# Mutating a minibinder against a bacterial response regulator

The target is a bacterial response regulator, or possibly one domain of it: MHLTIEKENLVVKRGDEVINLTKREYELLLTLMENINVVLARDVLLNKVWGYESEVETNVVDVYIRYLRNKIDRPGEKSYIQTVRGTGYVIRS

The starting minibinder is: MSLLERIDKLIMDNRPELVSIIKKRISYLGPKKSQKLAEDIVDILPVITYKGGKVDEVLAKVKGKHAELVKKIAKEFYEILKKLAQ

The two are predicted to dock like this:
């Protein structure tokens, strides 16, 4: 079972299961998956997903990572998204 | 479910509606800016629940050209949602 993104249709799949993501969740997951094995800092993720001129607070990244994990992770298995304490988030191969 | 978890659920279950209501209130900023700012304001709300309901702590970190408007509306809507969740 693996996680895939079909960019043309904005579709996220885990195996054969379609996972419905909000726009923010989709953009966050896409950013991480386009940068496999690269730890992306919270401010980098904030700028890529919410934009440089956003008026949100940096912790919004942590909030949406939680929402994303709740939707894509399988019970009893390690999260696809790893936290690197003090730095940010990564998806590893 | 805790009060904070109920508030968080109300925010996320109603995100499109919250964005729409706030966008209408600030529509004088034009359609693109009001949409973007409304989305930003709504996304502050779950940061408040994530930080244990510490409204003033979270809002103190809001910066930008419209920071005072953003803080005012975010606080107002958080308090409404908090009442509804009780």
């Amino acid at each position: 079972m693996h996680l895939t993104i079909e960019k043309e249709n904005l579709v996220v799949k885990r195996g054969d299961e379609v996972i419905n993501l909000t726009k923010r969740e989709y953009e966050l997951l896409l950013t991480l998956m386009e940068n496999i094995n690269v730890v992306l800092a919270r401010d980098v993720l904030l700028n890529k997903v919410w934009g440089y001129e956003s008026e949100v607070e940096t912790n919004v990244v942590d909030v949406y990572i939680r929402y994303l994990r709740n939707k894509i992770d399988r019970p009893g298995e390690k999260s696809y998204i790893q936290t690197v304490r003090g730095t940010g988030y990564v998806i590893r191969s | 479910m805790s009060l904070l978890e109920r508030i968080d659920k109300l925010i996320m279950d109603n995100r499109p509606e919250l964005v729409s209501i706030i966008k209408k209130r600030i529509s004088y900023l034009g359609p693109k800016k009001s949409q973007k700012l409304a989305e930003d304001i709504v996304d502050i709300l779950p940061v408040i629940t994530y930080k244990g309901g510490k409204v003033d702590e979270v809002l103190a970190k809001v910066k930008g050209k419209h920071a005072e408007l953003v803080k005012k509306i975010a606080k107002e809507f958080y308090e409404i949602l908090k009442k509804l969740a009780q």

Every structure and every effect on binding described here comes from computation rather than measurement.

## Binder helix 2 and the target's helices

What happens when the binder takes E39D, V47G and K63H together?

This candidate is predicted to bind far worse than the starting design, which remains the running best. Originally, binder E39 forms a salt bridge with target R24, binder V47 rests against target N59 and V60, and binder loop residue K63 only grazes target E55. The mutant cannot be placed reliably on the target, so its contacts are unknown. Glycine removes a packing side chain and tends to destabilize helices, while aspartate has less reach than glutamate. Either could matter, but the effects cannot be separated.

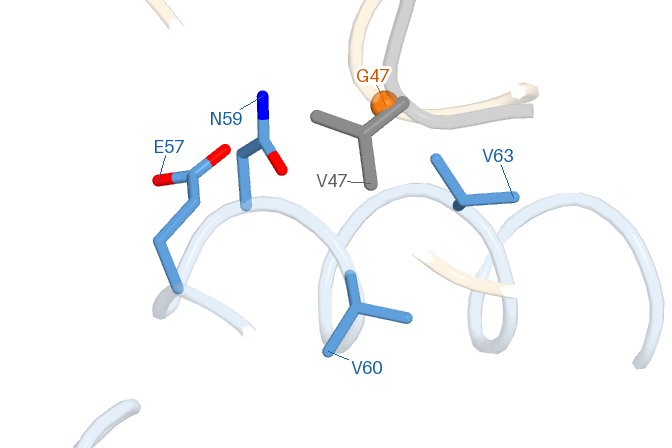
Binder mutation V47G, with the old side chain in gray, the new residue in orange, and target E57, N59, V60 and V63 in blue. Only one of the repeated predictions is pictured each time, with dashes for its possible hydrogen bonds; the text goes by what most predictions agree on, which may be fewer bonds.

How does Y50V, farther along binder helix 2, affect the prediction?

Computed binding goes down, and tyrosine stays. Its ring lies against target D62 and V63, whereas valine reaches only V63, suggesting that it covers this surface less well. Elsewhere, binder K61 loses its salt bridge to target E57, and target E55 loses packing from binder H66 and a hydrogen bond from the backbone of binder A67.

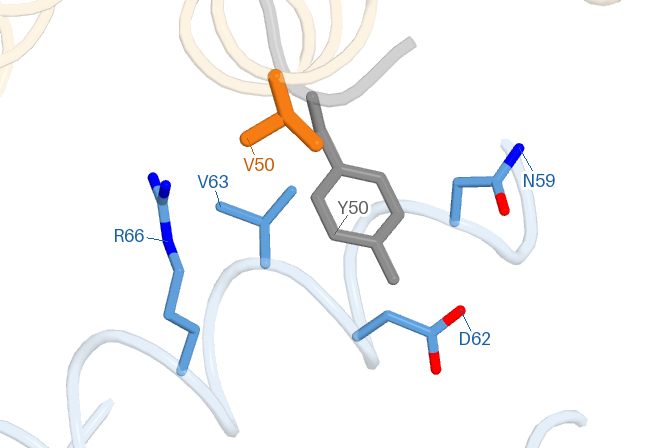
Binder Y50V beside target N59, D62, V63 and R66.

What does D43F do in the middle of the same helix?

It is predicted to be strongly deleterious and is dropped. Binder D43 forms a salt bridge with target R24, hydrogen-bonds to target W50 and Y64, and also leans on Y64. With phenylalanine, no dependable bound arrangement emerges. The likely lesson is that this site, despite its aromatic rings, wants a compact charged acceptor: the arginine, the indole NH and the tyrosine hydroxyl all donate hydrogen bonds.

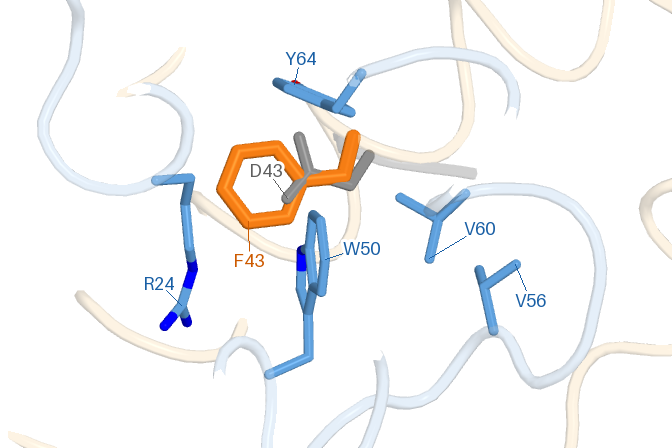
Binder D43F among target R24, W50, V56, V60 and Y64.

What follows from K36M, also on binder helix 2?

The mutation is predicted to be neutral, so lysine is retained. Binder K36 hydrogen-bonds to the backbone of target W50 but sits near the like charge of target R24. Methionine makes no lasting contact, so relief from repulsion may offset the lost bond. Nearby, binder D40 trades its salt bridge with target R24 for a hydrogen bond to target S54.

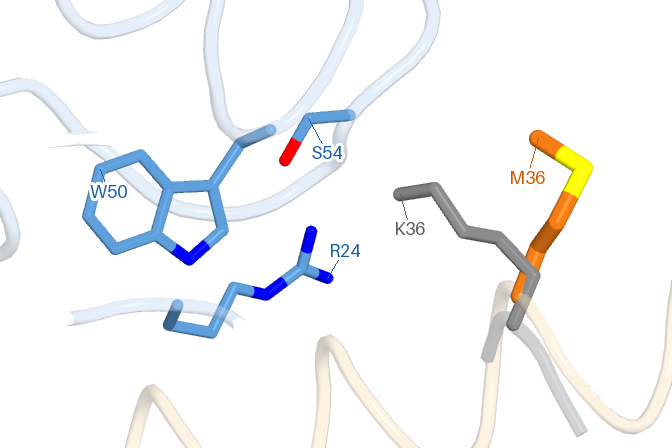
Binder K36M with target R24, W50 and S54.

## Around target E55 and Y67

How does the charge reversal K65E fare in a binder loop?

Computed binding is essentially unchanged, and the running best stands. Lysine and glutamate both merely brush target E55, which may be why the charge matters little. The backbone of binder A67 loses its hydrogen bond to target E55 at no evident cost.

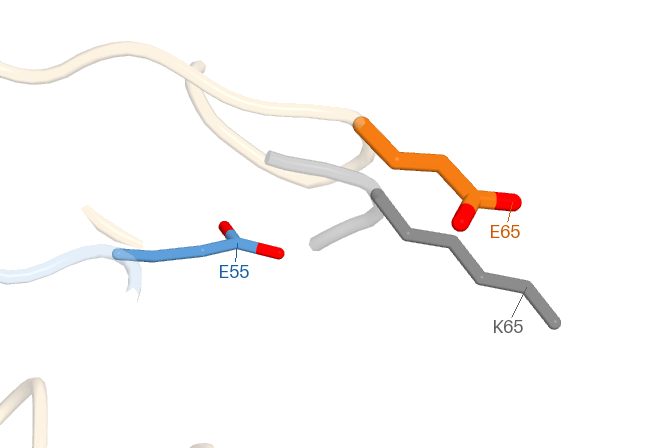
Binder K65E near target E55.

What is the effect of M12Q on binder helix 1?

The candidate comes out ahead in the prediction and becomes the running best. Methionine lies against target Y64 and Y67, while glutamine keeps only the Y67 contact. A polar side chain of similar length may suit the position better, but the contacts alone do not explain the gain.

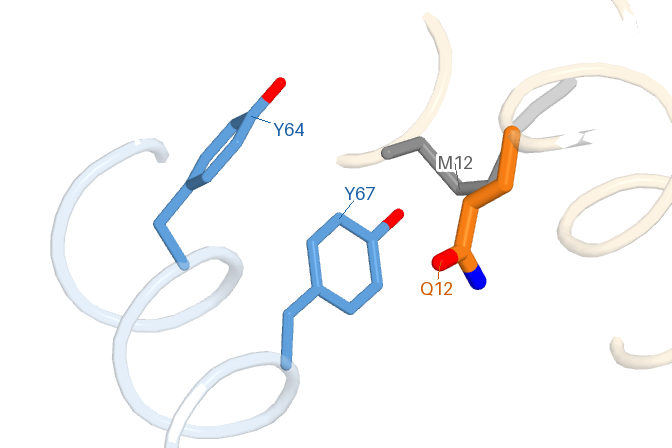
Binder M12Q beside target Y64 and Y67.

With Q12 in place, what does V70A do on binder helix 4?

Computed binding goes up, and V70A is carried forward. Both valine and alanine touch target E55. The only new feature is that binder D40 lies close to that same acidic residue, which would ordinarily be unfavorable. Perhaps the smaller side chain lets the target loop settle more comfortably, though the contacts offer no clear reason.

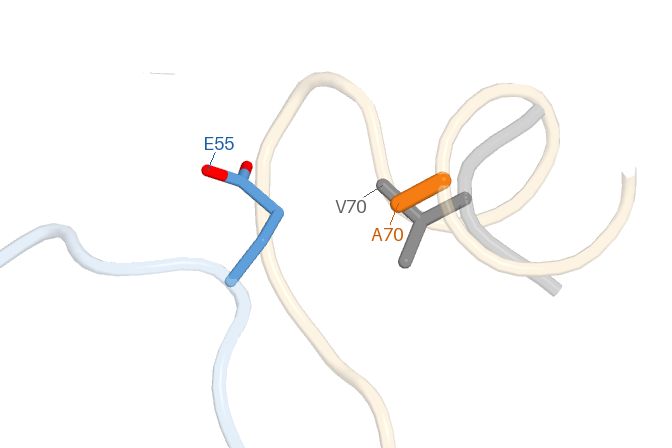
Binder V70A next to target E55.

How does the binder respond to K36W, K65E and A70L at once?

It falls far behind in the prediction, and none of the mutations is kept. Tryptophan gives up the hydrogen bond from binder K36 to the backbone of target W50 and scarcely reaches target E53. Binder position 65 keeps a backbone hydrogen bond to target E55, and leucine still touches E55, but binder L37 and D40 no longer pack against it. Crowding at position 70 would fit the earlier gain from alanine, although this candidate does not isolate it.

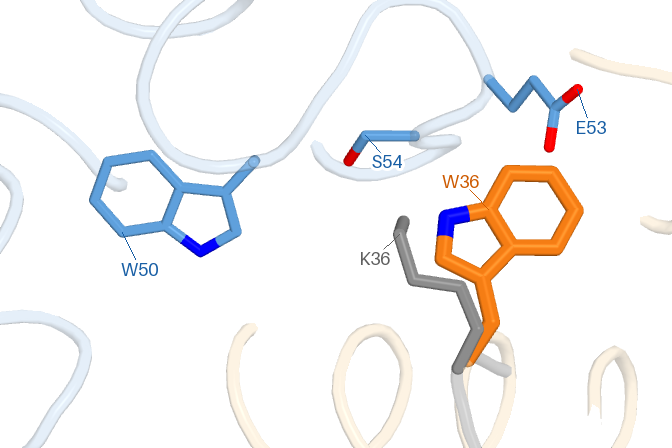
Binder K36W with target W50, E53 and S54.

What about Q12L and R15P on binder helix 1, combined with K36Q?

Computed binding drops sharply, so the running best is unchanged. Leucine preserves the contact with target Y67. Binder positions 15 and 36 both disengage, removing positive charges near target R24 but also the hydrogen bond to target W50. Binder D8 loses its hydrogen bond and packing with target Y67. Proline could distort helix 1 and displace D8, but the other mutations may share the blame.

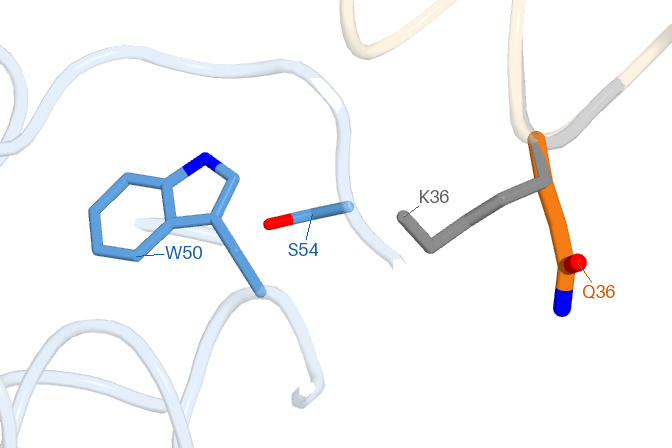
Binder K36Q near target W50 and S54.

## The target surface from E57 to Y67

What comes of P46L and T49A on binder helix 2, together with K63R in a loop?

This candidate is predicted to bind better, and all three mutations enter the running best. Binder P46 touches target V63, whereas leucine lies against target Y64 and Y67. Binder position 49 has no persistent contact either way, and position 63 still only skims target S54 and E55. Binder I44 gains packing with target V56, and binder K51 with target N59, while binder K61 loses its salt bridge to target E57. Leucine plausibly helps by meeting aromatic rings with a nonpolar side chain, and both helix mutations favor helical structure, but the credit belongs to the set.

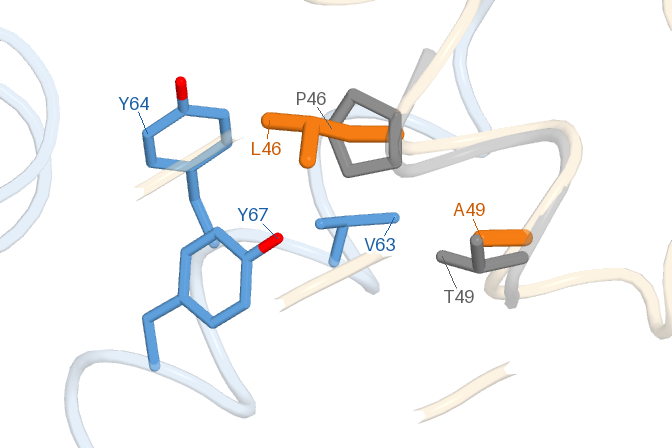
Binder P46L and T49A with target V63, Y64 and Y67.

Where do the binder mutations Y50N, K61R and E79K leave the prediction?

They leave it about level and are not adopted. Binder Y50 now rests on target D62, V63 and R66. Asparagine keeps V63 and forms hydrogen bonds to target R66 and Y67. On binder helix 3, R61 adds a salt bridge to target E57 and a hydrogen bond to target T58, while position 79 on helix 4 stays out of steady contact. The polar gains may balance lost packing, including that of binder I44 against target V56.

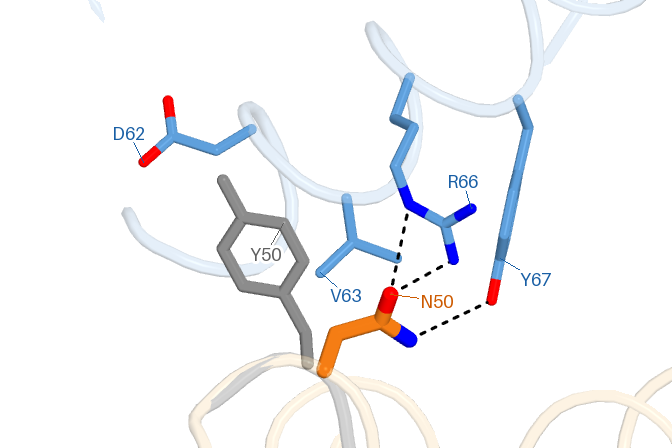
Binder Y50N facing target D62, V63, R66 and Y67.

What does Y50N do alone?

It is predicted to be neutral, and the binder keeps Y50. The same hydrogen bonds to target R66 and Y67 appear, and binder I44 again leaves target V56. Polar bonds apparently compensate for the missing ring. Valine, tried on an earlier running best, has a side chain that offers no such compensation.

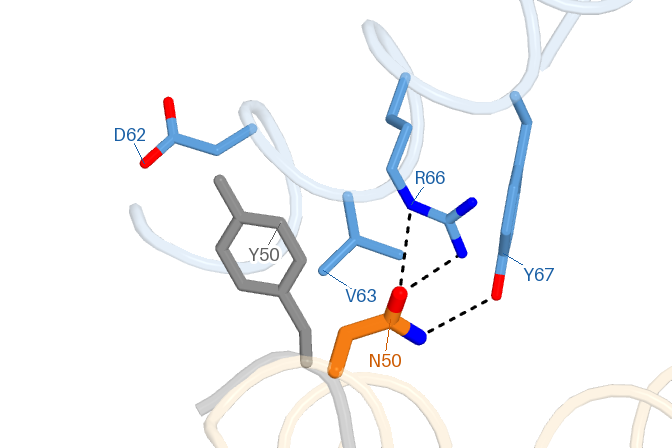
Binder Y50N alone, with target D62, V63, R66 and Y67.

## Binder helices 1 and 4 and the flanks of the interface

How does E68K on binder helix 4 turn out?

Computed binding holds steady, and the mutation is set aside. Neither side chain engages the target consistently, which probably explains the indifference to charge.

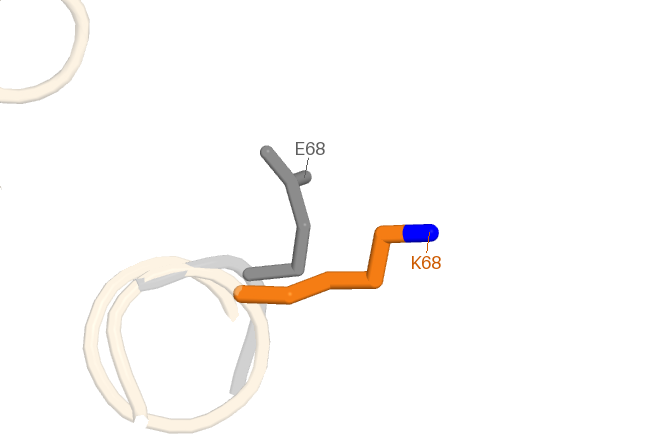
Binder E68K, with no target residue near enough to be drawn.

What happens with D8M on binder helix 1?

The candidate is predicted to bind much worse, so aspartate stays. In the running best, binder D8 forms a salt bridge with target R66 and both hydrogen-bonds to and packs against target Y67. Methionine keeps only the packing. Binder L46 gains contact with target V63, but nonpolar contact seems a poor substitute for the carboxylate's interactions.

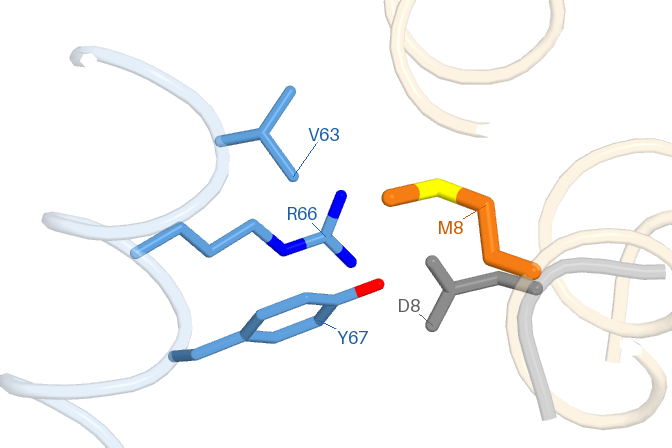
Binder D8M beside target V63, R66 and Y67.

What if Y50N and K61R are joined by A67K on binder helix 4?

The combination is predicted to be strongly deleterious and is discarded. Binder N50 hydrogen-bonds to target R66 but not Y67, and binder R61 touches target E57 without a salt bridge. Binder position 67 goes from grazing target E55 to making a backbone hydrogen bond with it, yet binder V47 and K51 both lose target N59. Because the other two mutations were tolerated alongside E79K, suspicion falls on the bulk of lysine beside the target loop, although A67K is never tried alone.

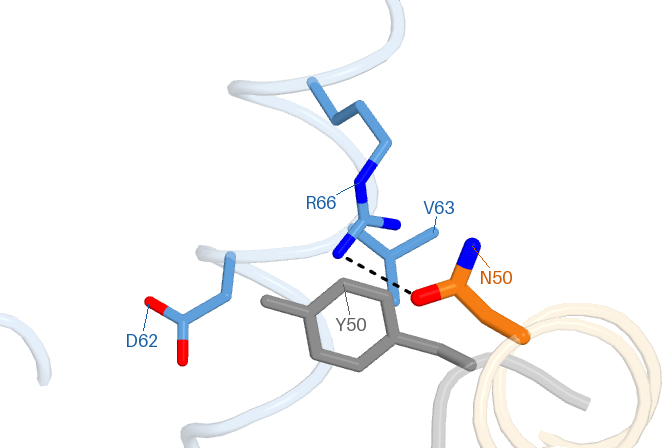
Binder Y50N with target D62, V63 and R66.

What is the result of I26V on binder helix 1?

The prediction hardly moves, and isoleucine remains. Neither residue holds a contact with the target, so a small trim here is plausibly harmless. Binder I44 picks up contact with target E55 without apparent benefit.

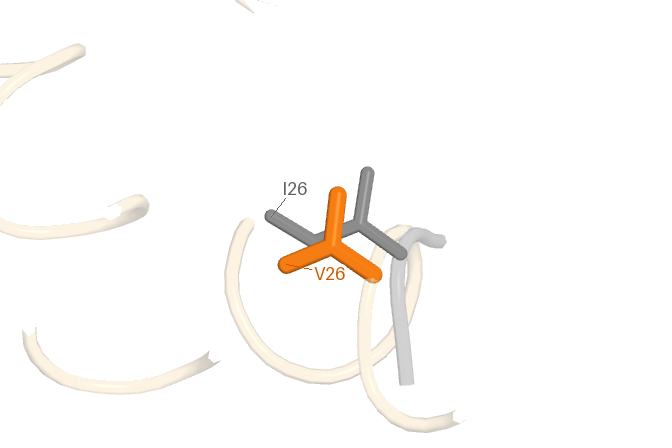
Binder I26V, with no target residue within drawing range.

How does K61R on binder helix 3 fare by itself?

It comes out about even in the prediction and is not carried forward. Lysine simply rests against target E57, while arginine adds a salt bridge to it and a hydrogen bond to target T58. Such polar interactions may only repay the cost of shedding water and ordering a flexible side chain.

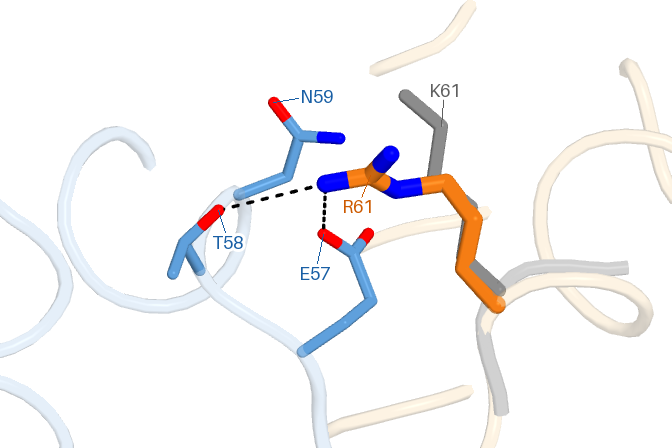
Binder K61R near target E57, T58 and N59.

## The interface as a whole

The best design overall carries M12Q, P46L, T49A, K63R and V70A, and is predicted to bind far better than the start, with a confidently modelled interface.

Its sequence is: MSLLERIDKLIQDNRPELVSIIKKRISYLGPKKSQKLAEDIVDILLVIAYKGGKVDEVLAKVRGKHAELAKKIAKEFYEILKKLAQ

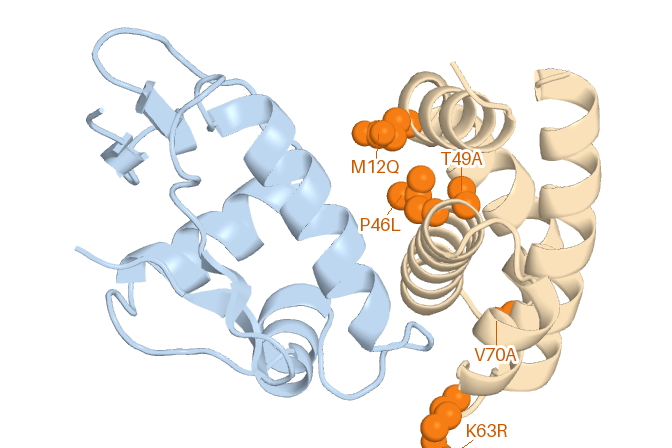
The final complex, with the target in pale blue, the binder in pale orange, and side chains that differ from the start as orange spheres.

The predictions favor a binder anchored by aspartates: D43 meets target R24, W50 and Y64, and D8 meets target R66 and Y67. The hydrophobic replacement tried at each is very costly. Around them, binder helix 2 supplies packing, with I44 on target V56, V47 on target N59 and V60, and L46 on target Y64 and Y67, though none of these is tested alone. Binder position 50 accepts a broad tyrosine or a hydrogen-bonding asparagine, and position 12 prefers glutamine to methionine.

At the target's E55 loop, the predictions favor a small side chain at binder position 70, and possibly 67, beside the backbone hydrogen bonds from binder K65 and H66. They argue against valine at binder position 50 and, less certainly because the evidence comes from combinations, against bulk beside this loop or new glycine or proline in the binder's contacting helices. Extra polar contacts on the flank, as with binder K61R, need not raise computed binding.